# Mutating a nanobody against a HicB-like antitoxin

The target is a HicB-like antitoxin domain-containing protein from Campylobacterales.

Target sequence: MKKNLDYYMNLDYEIIVKKVKPEDGAGWFAYYKDFKGVMGDGESADEALQSAQEAFKAFVTVMLESKESIAEPNEADKSLRINISMPERLVKKIDDFIAPLHLTRSAFLQKVAMKEIGA

Starting nanobody, numbered sequentially: QVQLQESGGGLVQAGGSLRLSCAASGNISSNTVLGWYRQAPGKEREFVAGILGSGTAYADSVKGRFTISRDNAKNTVYLQMNSLKPEDTAVYYCAAINADTLEEYWGQGTQVTVSS

Backbone model:
């Protein structure tokens, strides 16, 4: 399966369309929520939307040329149930640590893992 | 065959502004992204900004400071660079990338140097 330009252009990305504040000029502004630099403008909401879609087409083209991955919309973080083994003494230390914080073991482990991976 | 020629590079103080131009010649389809990339010494080339139709896309590092625009009559793309930082020092390349085929064309580059 190849994810080409048409594939990404047909995904359900969220696009924000807003009227420009008078102090910033006139017209309409649109952008892709998931891609900070992908934006467009126009004299109407429709024109701004079309302009943003052209910007997205440019962005996808560049990313495909560079062979870089492109985040897809609504990638749900599904919870997976996993079984782990830990020393009983460590589990007790974790439980004592998180009790006053009102955290579950799962929430704590996720927090620590994210910190070490993405810190 | 597309040919691209950059101009407008130079030395500028931090906080200053510079405008790059890229003249494109040859047969450019309407479905071709025109844009700017940059490469600092010892680093990989990175995307800066691109334009297709009226739509513009920017790298996060330059959003709000750089503006890409195009004059269709002159077949020229511009990069207005404001609030320049020493980190913006690089050779800037103009590029044309066909959205249908991913064929790419590059200019020879223009040096931008931002002094602190």
């Amino acid at each position: 399966m190849k994810k080409n330009l048409d594939y990404y252009m047909n995904l359900d990305y969220e696009i924000i369309v807003k009227k420009v504040k008078p102090e910033d000029g006139a017209g309409w502004f649109a952008y892709y929520k998931d891609f900070k630099g992908v934006m467009g403008d126009g004299e109407s909401a429709d024109e701004a939307l079309q302009s943003a879609q052209e910007a997205f087409k440019a962005f996808v083209t560049v990313m495909l040329e560079s062979k870089e991955s492109i985040a897809e919309p609504n990638e749900a973080d599904k919870s997976l149930r996993i079984n782990i083994s830990m020393p009983e003494r460590l589990v007790k230390k974790i439980d004592d640590f998180i009790a006053p914080l009102h955290l579950t073991r799962s929430a704590f482990l996720q927090k620590v893992a994210m910190k070490e991976i993405g810190a | 065959q597309v040919q691209l020629q950059e101009s407008g590079g130079g030395l500028v103080q931090a906080g200053g502004s510079l405008r790059l131009s890229c003249a494109a010649s040859g047969n450019i389809s309407s479905n071709t992204v025109l844009g700017w990339y940059r490469q600092a010494p010892g680093k990989e080339r990175e995307f800066v900004a691109g334009i297709l139709g009226s739509g513009t896309a920017y790298a996060d590092s330059v959003k709000g400071r750089f503006t890409i625009s195009r004059d269709n009559a002159k077949n020229t793309v511009y990069l207005q660079m404001n609030s320049l930082k020493p980190e913006d020092t690089a050779v800037y390349y103009c590029a044309a990338i066909n959205a249908d085929t991913l064929e790419e064309y590059w200019g020879q580059g223009t040096q931008v140097t931002v002094s602190s």

All structures and binding effects here, however plausible, are computed rather than measured.

## Round 1: E104->K

Problem: Binder E104, in CDR3, lies against the target's like-charged E65. What is the expected affinity change for E104->K?

Solution: An increase. K104 forms a salt bridge with target E65, and binder I97 gains contact with target V62. Relieving charge repulsion probably helps. This variant becomes the parent, the design to build on.

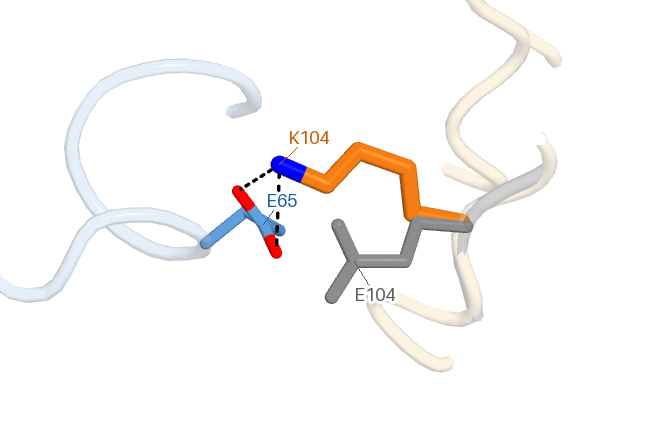
E104->K beside target E65, with the old side chain gray, the new one orange and the target blue. Throughout, dashed lines are the polar contacts of just the one model drawn; the text follows the consensus of the predictions, so the two can differ.

## Round 2: N31->G

Problem: Binder N31, in CDR1, hydrogen-bonds to target K57. Is N31->G predicted to bind better than, worse than or the same as the parent?

Solution: Far worse, with no reliable placement on the target. Glycine removes the bonding side chain and may also loosen the loop. The parent stays.

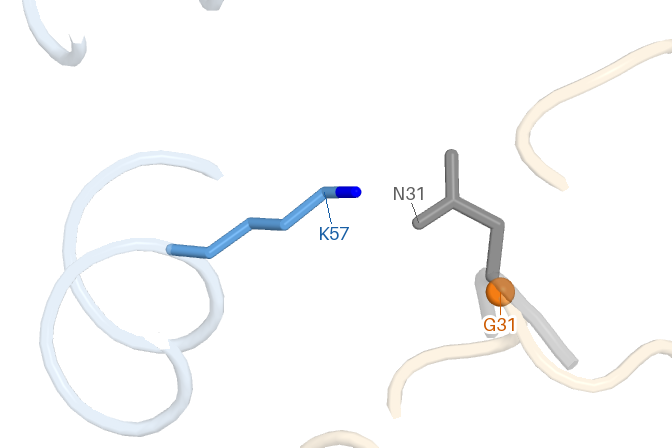
N31->G near target K57, overlaid on the parent's pose.

## Round 3: Y58->S/I97->H

Problem: Binder Y58 (CDR2) pairs its backbone with target G37, while I97 (CDR3) rests on target T61, V62 and E65. Under Y58->S/I97->H, is modelled binding increased, decreased or unchanged?

Solution: Greatly decreased, so neither mutation is kept. S58 retains the backbone bond, but H97 only grazes those helical residues, and some contacts elsewhere disappear. Lost nonpolar packing is a plausible cause, though neither mutation is isolated.

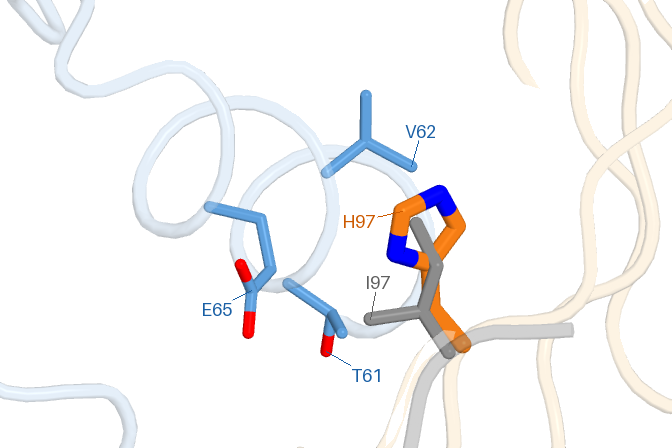
I97->H with target T61, V62 and E65.

## Round 4: G55->Y

Problem: Binder G55, in CDR2, skims target S51, E54 and A55. How is G55->Y expected to change affinity?

Solution: A large decrease, with no dependable bound structure. There is probably no room for a ring so near the target's helix. G55 stays.

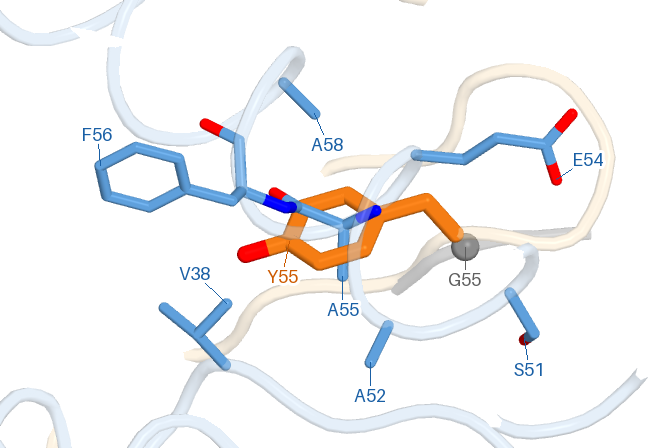
G55->Y on the parent's pose, near target S51, E54 and A55.

## Round 5: N31->Y

Problem: N31->Y replaces the binder amide that bonds to target K57. Is predicted binding better, worse or the same?

Solution: Worse. Y31 finds no lasting contact, although binder K63 gains one with target G37. The ring seems unable to reproduce the amide's hydrogen bond, and N31 stays.

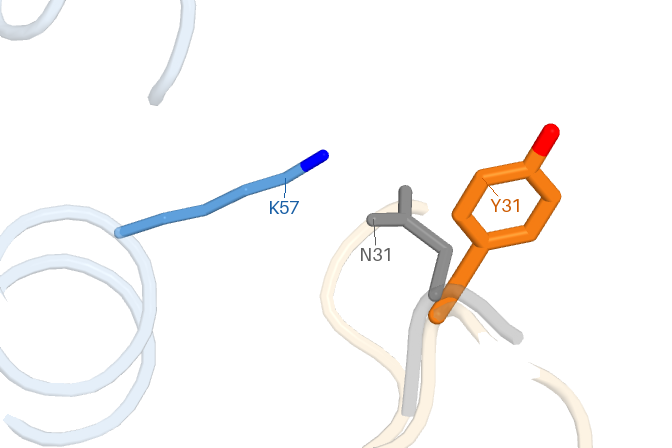
N31->Y beside target K57.

## Round 6: L52->F

Problem: Binder L52, in CDR2, leans on target K57. Would you classify computed binding after L52->F as increased, decreased or unchanged?

Solution: Decreased, so L52 remains. F52 touches target E54 as well as K57, but binder K63 loses its hydrogen bond to the backbone of target K36. The bulkier ring may shift the binder.

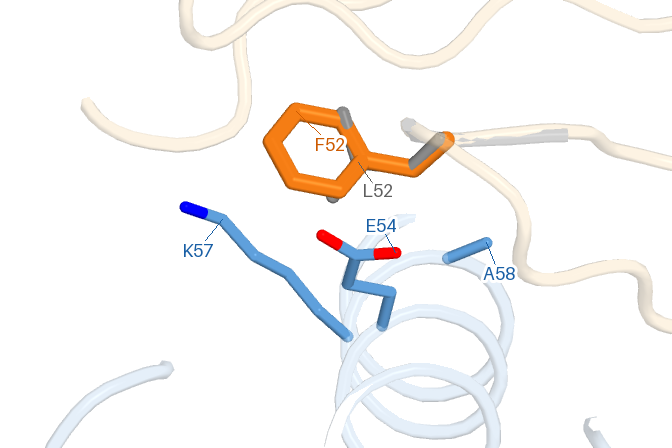
L52->F with target E54, K57 and A58.

## Round 7: T56->Y

Problem: In the parent, CDR2's T56 only brushes target G37, V38, M39 and A55. What affinity change is expected for T56->Y?

Solution: An increase, giving a new parent. Y56 lies along target strand residues M39, G40 and D41, pairing backbones with M39 and hydrogen-bonding to D41. Binder L52 also reaches target A58. Tyrosine likely suits this strand by combining a broad ring with a polar tip.

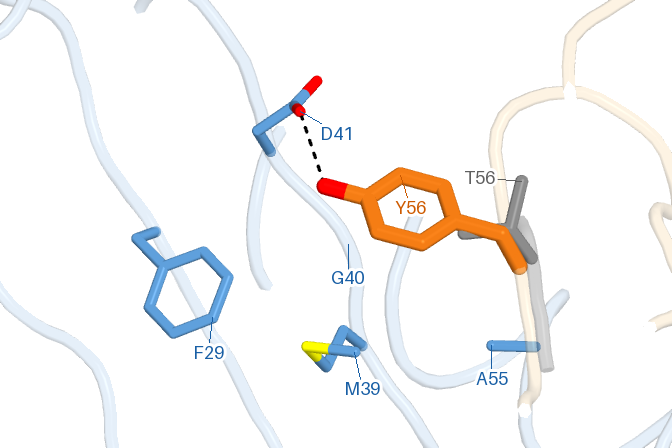
T56->Y with target F29, M39, G40, D41 and A55.

## Round 8: N31->A/L52->K

Problem: Binder N31 bonds to target K57, and L52 contacts target K57 and A58. Is N31->A/L52->K predicted to bind better, worse or the same?

Solution: Worse, and both are dropped. A31 has no stable contact. K52 forms a salt bridge with target E54 but sits against positive K57, and binder S54 loses its bonds to E54. Either mutation could be responsible.

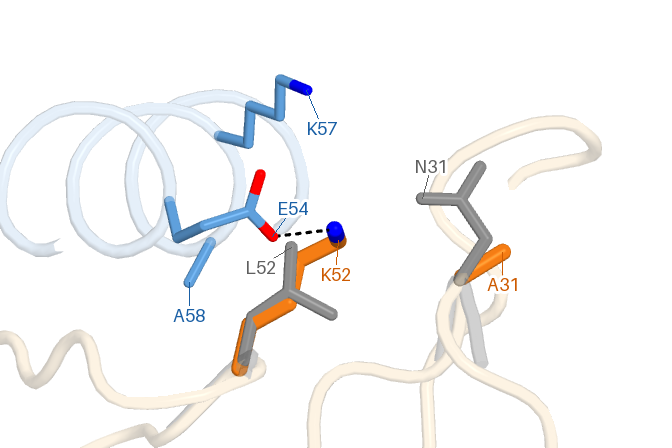
N31->A/L52->K with target E54, K57 and A58.

## Round 9: A57->V/D100->L

Problem: Binder A57 (CDR2) lightly touches target G37, V38, A55 and F59, while D100 (CDR3) has no persistent partner. Does A57->V/D100->L leave modelled binding increased, decreased or unchanged?

Solution: Increased, and both join the parent. V57 nestles against target A55 and F59, L100 remains unengaged, and binder K63 loses contact with target K36 and G37. Valine plausibly fills a hydrophobic gap, but L100 may contribute indirectly.

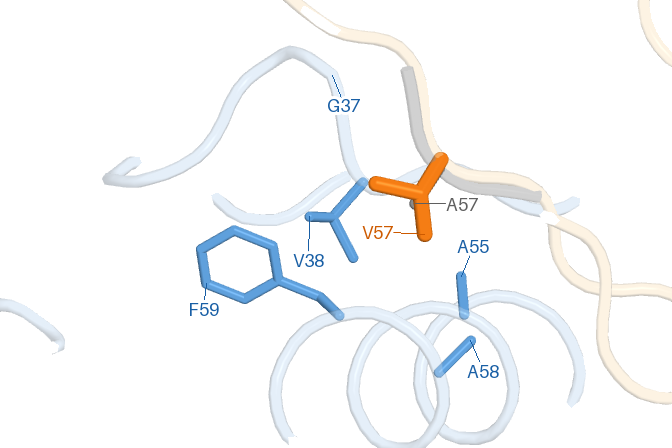
A57->V with target G37, V38, A55, A58 and F59.

## Round 10: N31->Q

Problem: N31->Q lengthens the binder side chain bonded to target K57. What is the expected affinity change?

Solution: None to speak of. Q31 keeps the hydrogen bond, suggesting that either amide serves. The parent retains N31.

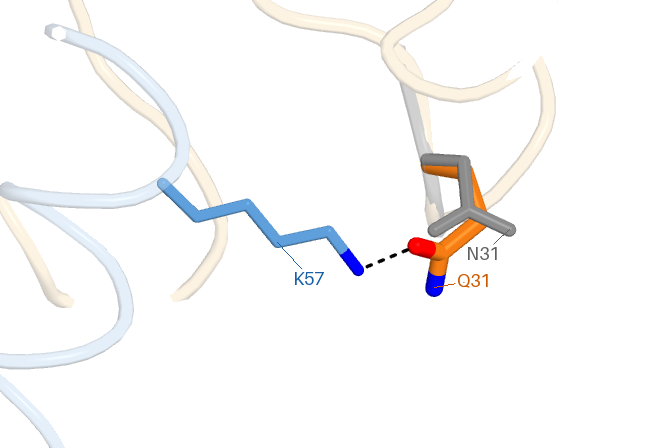
N31->Q beside target K57.

## Round 11: L52->F/Y56->P

Problem: Binder L52 contacts target K57 and A58, and Y56 covers target M39 to D41. Is predicted binding for L52->F/Y56->P better, worse or the same?

Solution: Far worse, with no trustworthy pose, so the parent stands. Proline lacks both the aromatic ring and a backbone NH, which probably disrupts strand pairing. L52->F, unfavorable alone, may add to the damage.

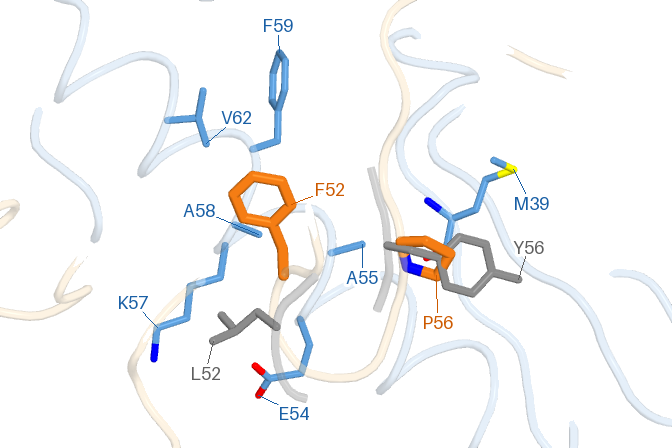
L52->F/Y56->P on the parent's pose, near target M39, E54, K57 and A58.

## Round 12: K104->N

Problem: Binder K104 makes a salt bridge with target E65. After K104->N, is computed binding increased, decreased or unchanged?

Solution: Essentially unchanged, and K104 stays. N104 touches and hydrogen-bonds to target E65. Round 1's gain therefore seems to need only a compatible polar partner in place of the acid.

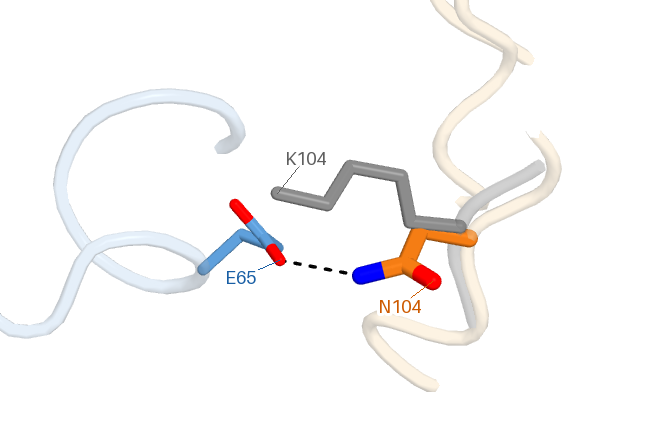
K104->N beside target E65.

## Round 13: Y58->F

Problem: Binder Y58 pairs backbones with target G37 and rests on M39. What affinity change is expected from Y58->F?

Solution: Hardly any. F58 preserves both interactions, so the hydroxyl appears dispensable. The parent keeps Y58.

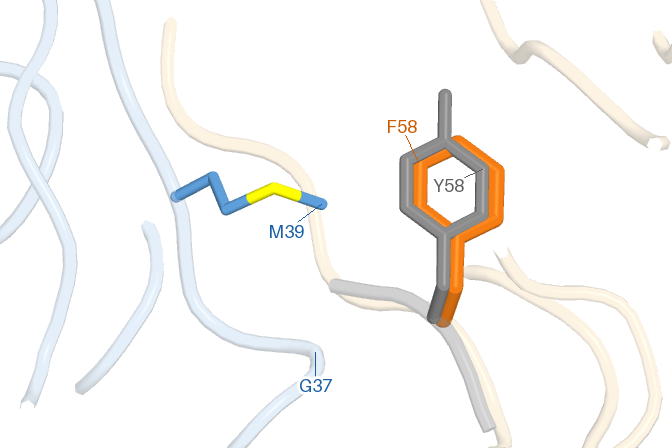
Y58->F with target G37 and M39.

## Round 14: Y56->A/I97->H

Problem: Binder Y56 engages target M39 to D41, and I97 meets target T61, V62 and E65. Is Y56->A/I97->H predicted to bind better, worse or the same?

Solution: Far worse, and it is discarded. No convincing complex emerges. Packing may fail on both strand and helix, but the mutations' shares cannot be separated.

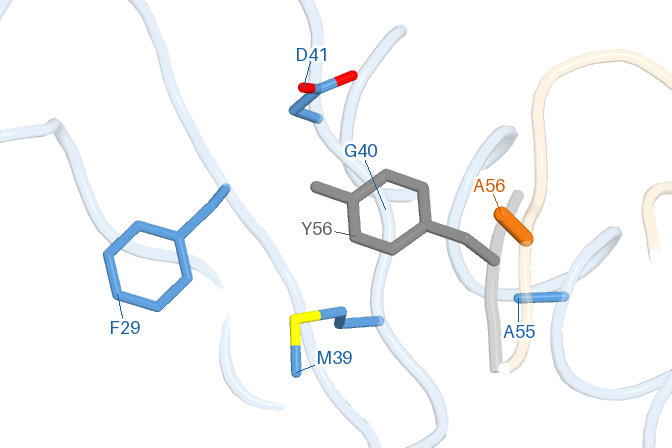
Y56->A with target F29, M39, G40, D41 and A55.

## Round 15: Y56->H

Problem: Binder Y56 lies over target M39 and G40 and bonds to D41. With Y56->H, is modelled binding increased, decreased or unchanged?

Solution: Decreased, so Y56 stays. H56 merely grazes target G37 and A55, and binder Y58 loses contact with target M39. The smaller, more polar ring apparently cannot match tyrosine's reach and packing.

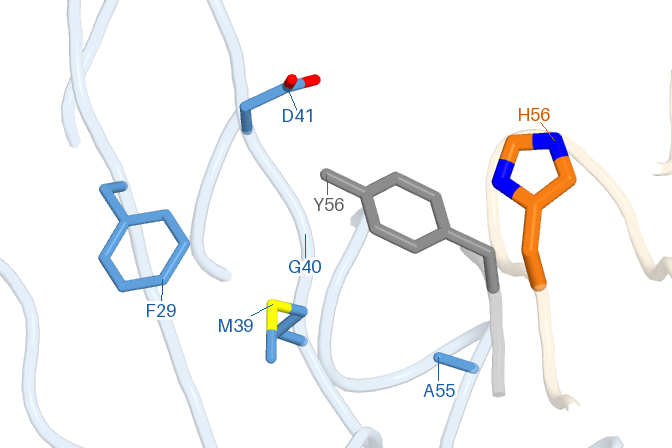
Y56->H with target F29, M39, G40, D41 and A55.

## Round 16: G55->V/L102->I

Problem: Binder G55 skims target M39, S51, E54 and A55, while L102 (CDR3) sits against target L64 and E65. What is the expected affinity change for G55->V/L102->I?

Solution: A large decrease, with no reliable pose, and neither is kept. Crowding at position 55 would agree with round 4, although L102->I is untested alone.

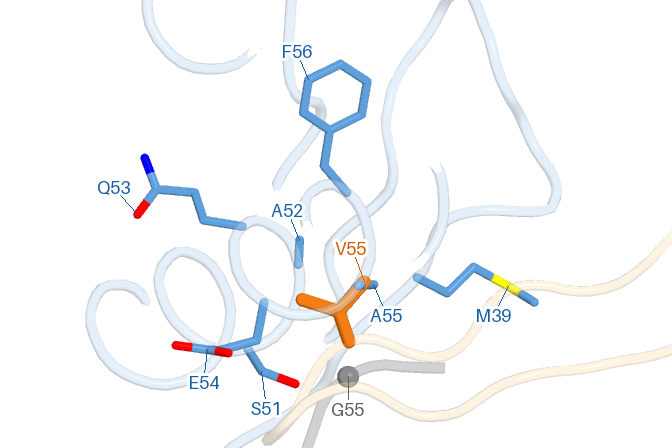
G55->V on the parent's pose, near target M39, S51, E54 and A55.

## What this target wants

The best design carries T56->Y/A57->V/D100->L/E104->K and is predicted to bind far better than the start, with a confidently modelled interface.

Final sequence: QVQLQESGGGLVQAGGSLRLSCAASGNISSNTVLGWYRQAPGKEREFVAGILGSGYVYADSVKGRFTISRDNAKNTVYLQMNSLKPEDTAVYYCAAINALTLEKYWGQGTQVTVSS

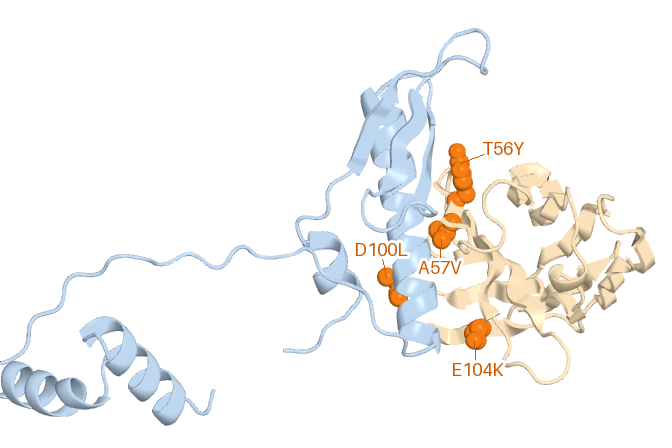
The final complex, with the target pale blue, the binder pale orange and the mutated side chains as orange spheres.

The predictions favor a binder that grips both the target's strand and its helix. Along target G37 to D41, they favor backbone pairing through CDR2, with tyrosine at binder position 56 and tyrosine or phenylalanine at 58.

On the helix, they favor aliphatic side chains: binder L52 and, judging from paired mutations, V57 and I97. Binder V33, F47, A99 and L102 add packing, and S54 hydrogen-bonds to target S51. Target K57 is suited by an amide at binder position 31, and target E65 by lysine or asparagine at 104.

The predictions argue against an acid at binder position 104, phenylalanine at 52, smaller residues at 56, losing the amide at 31 and adding bulk to G55.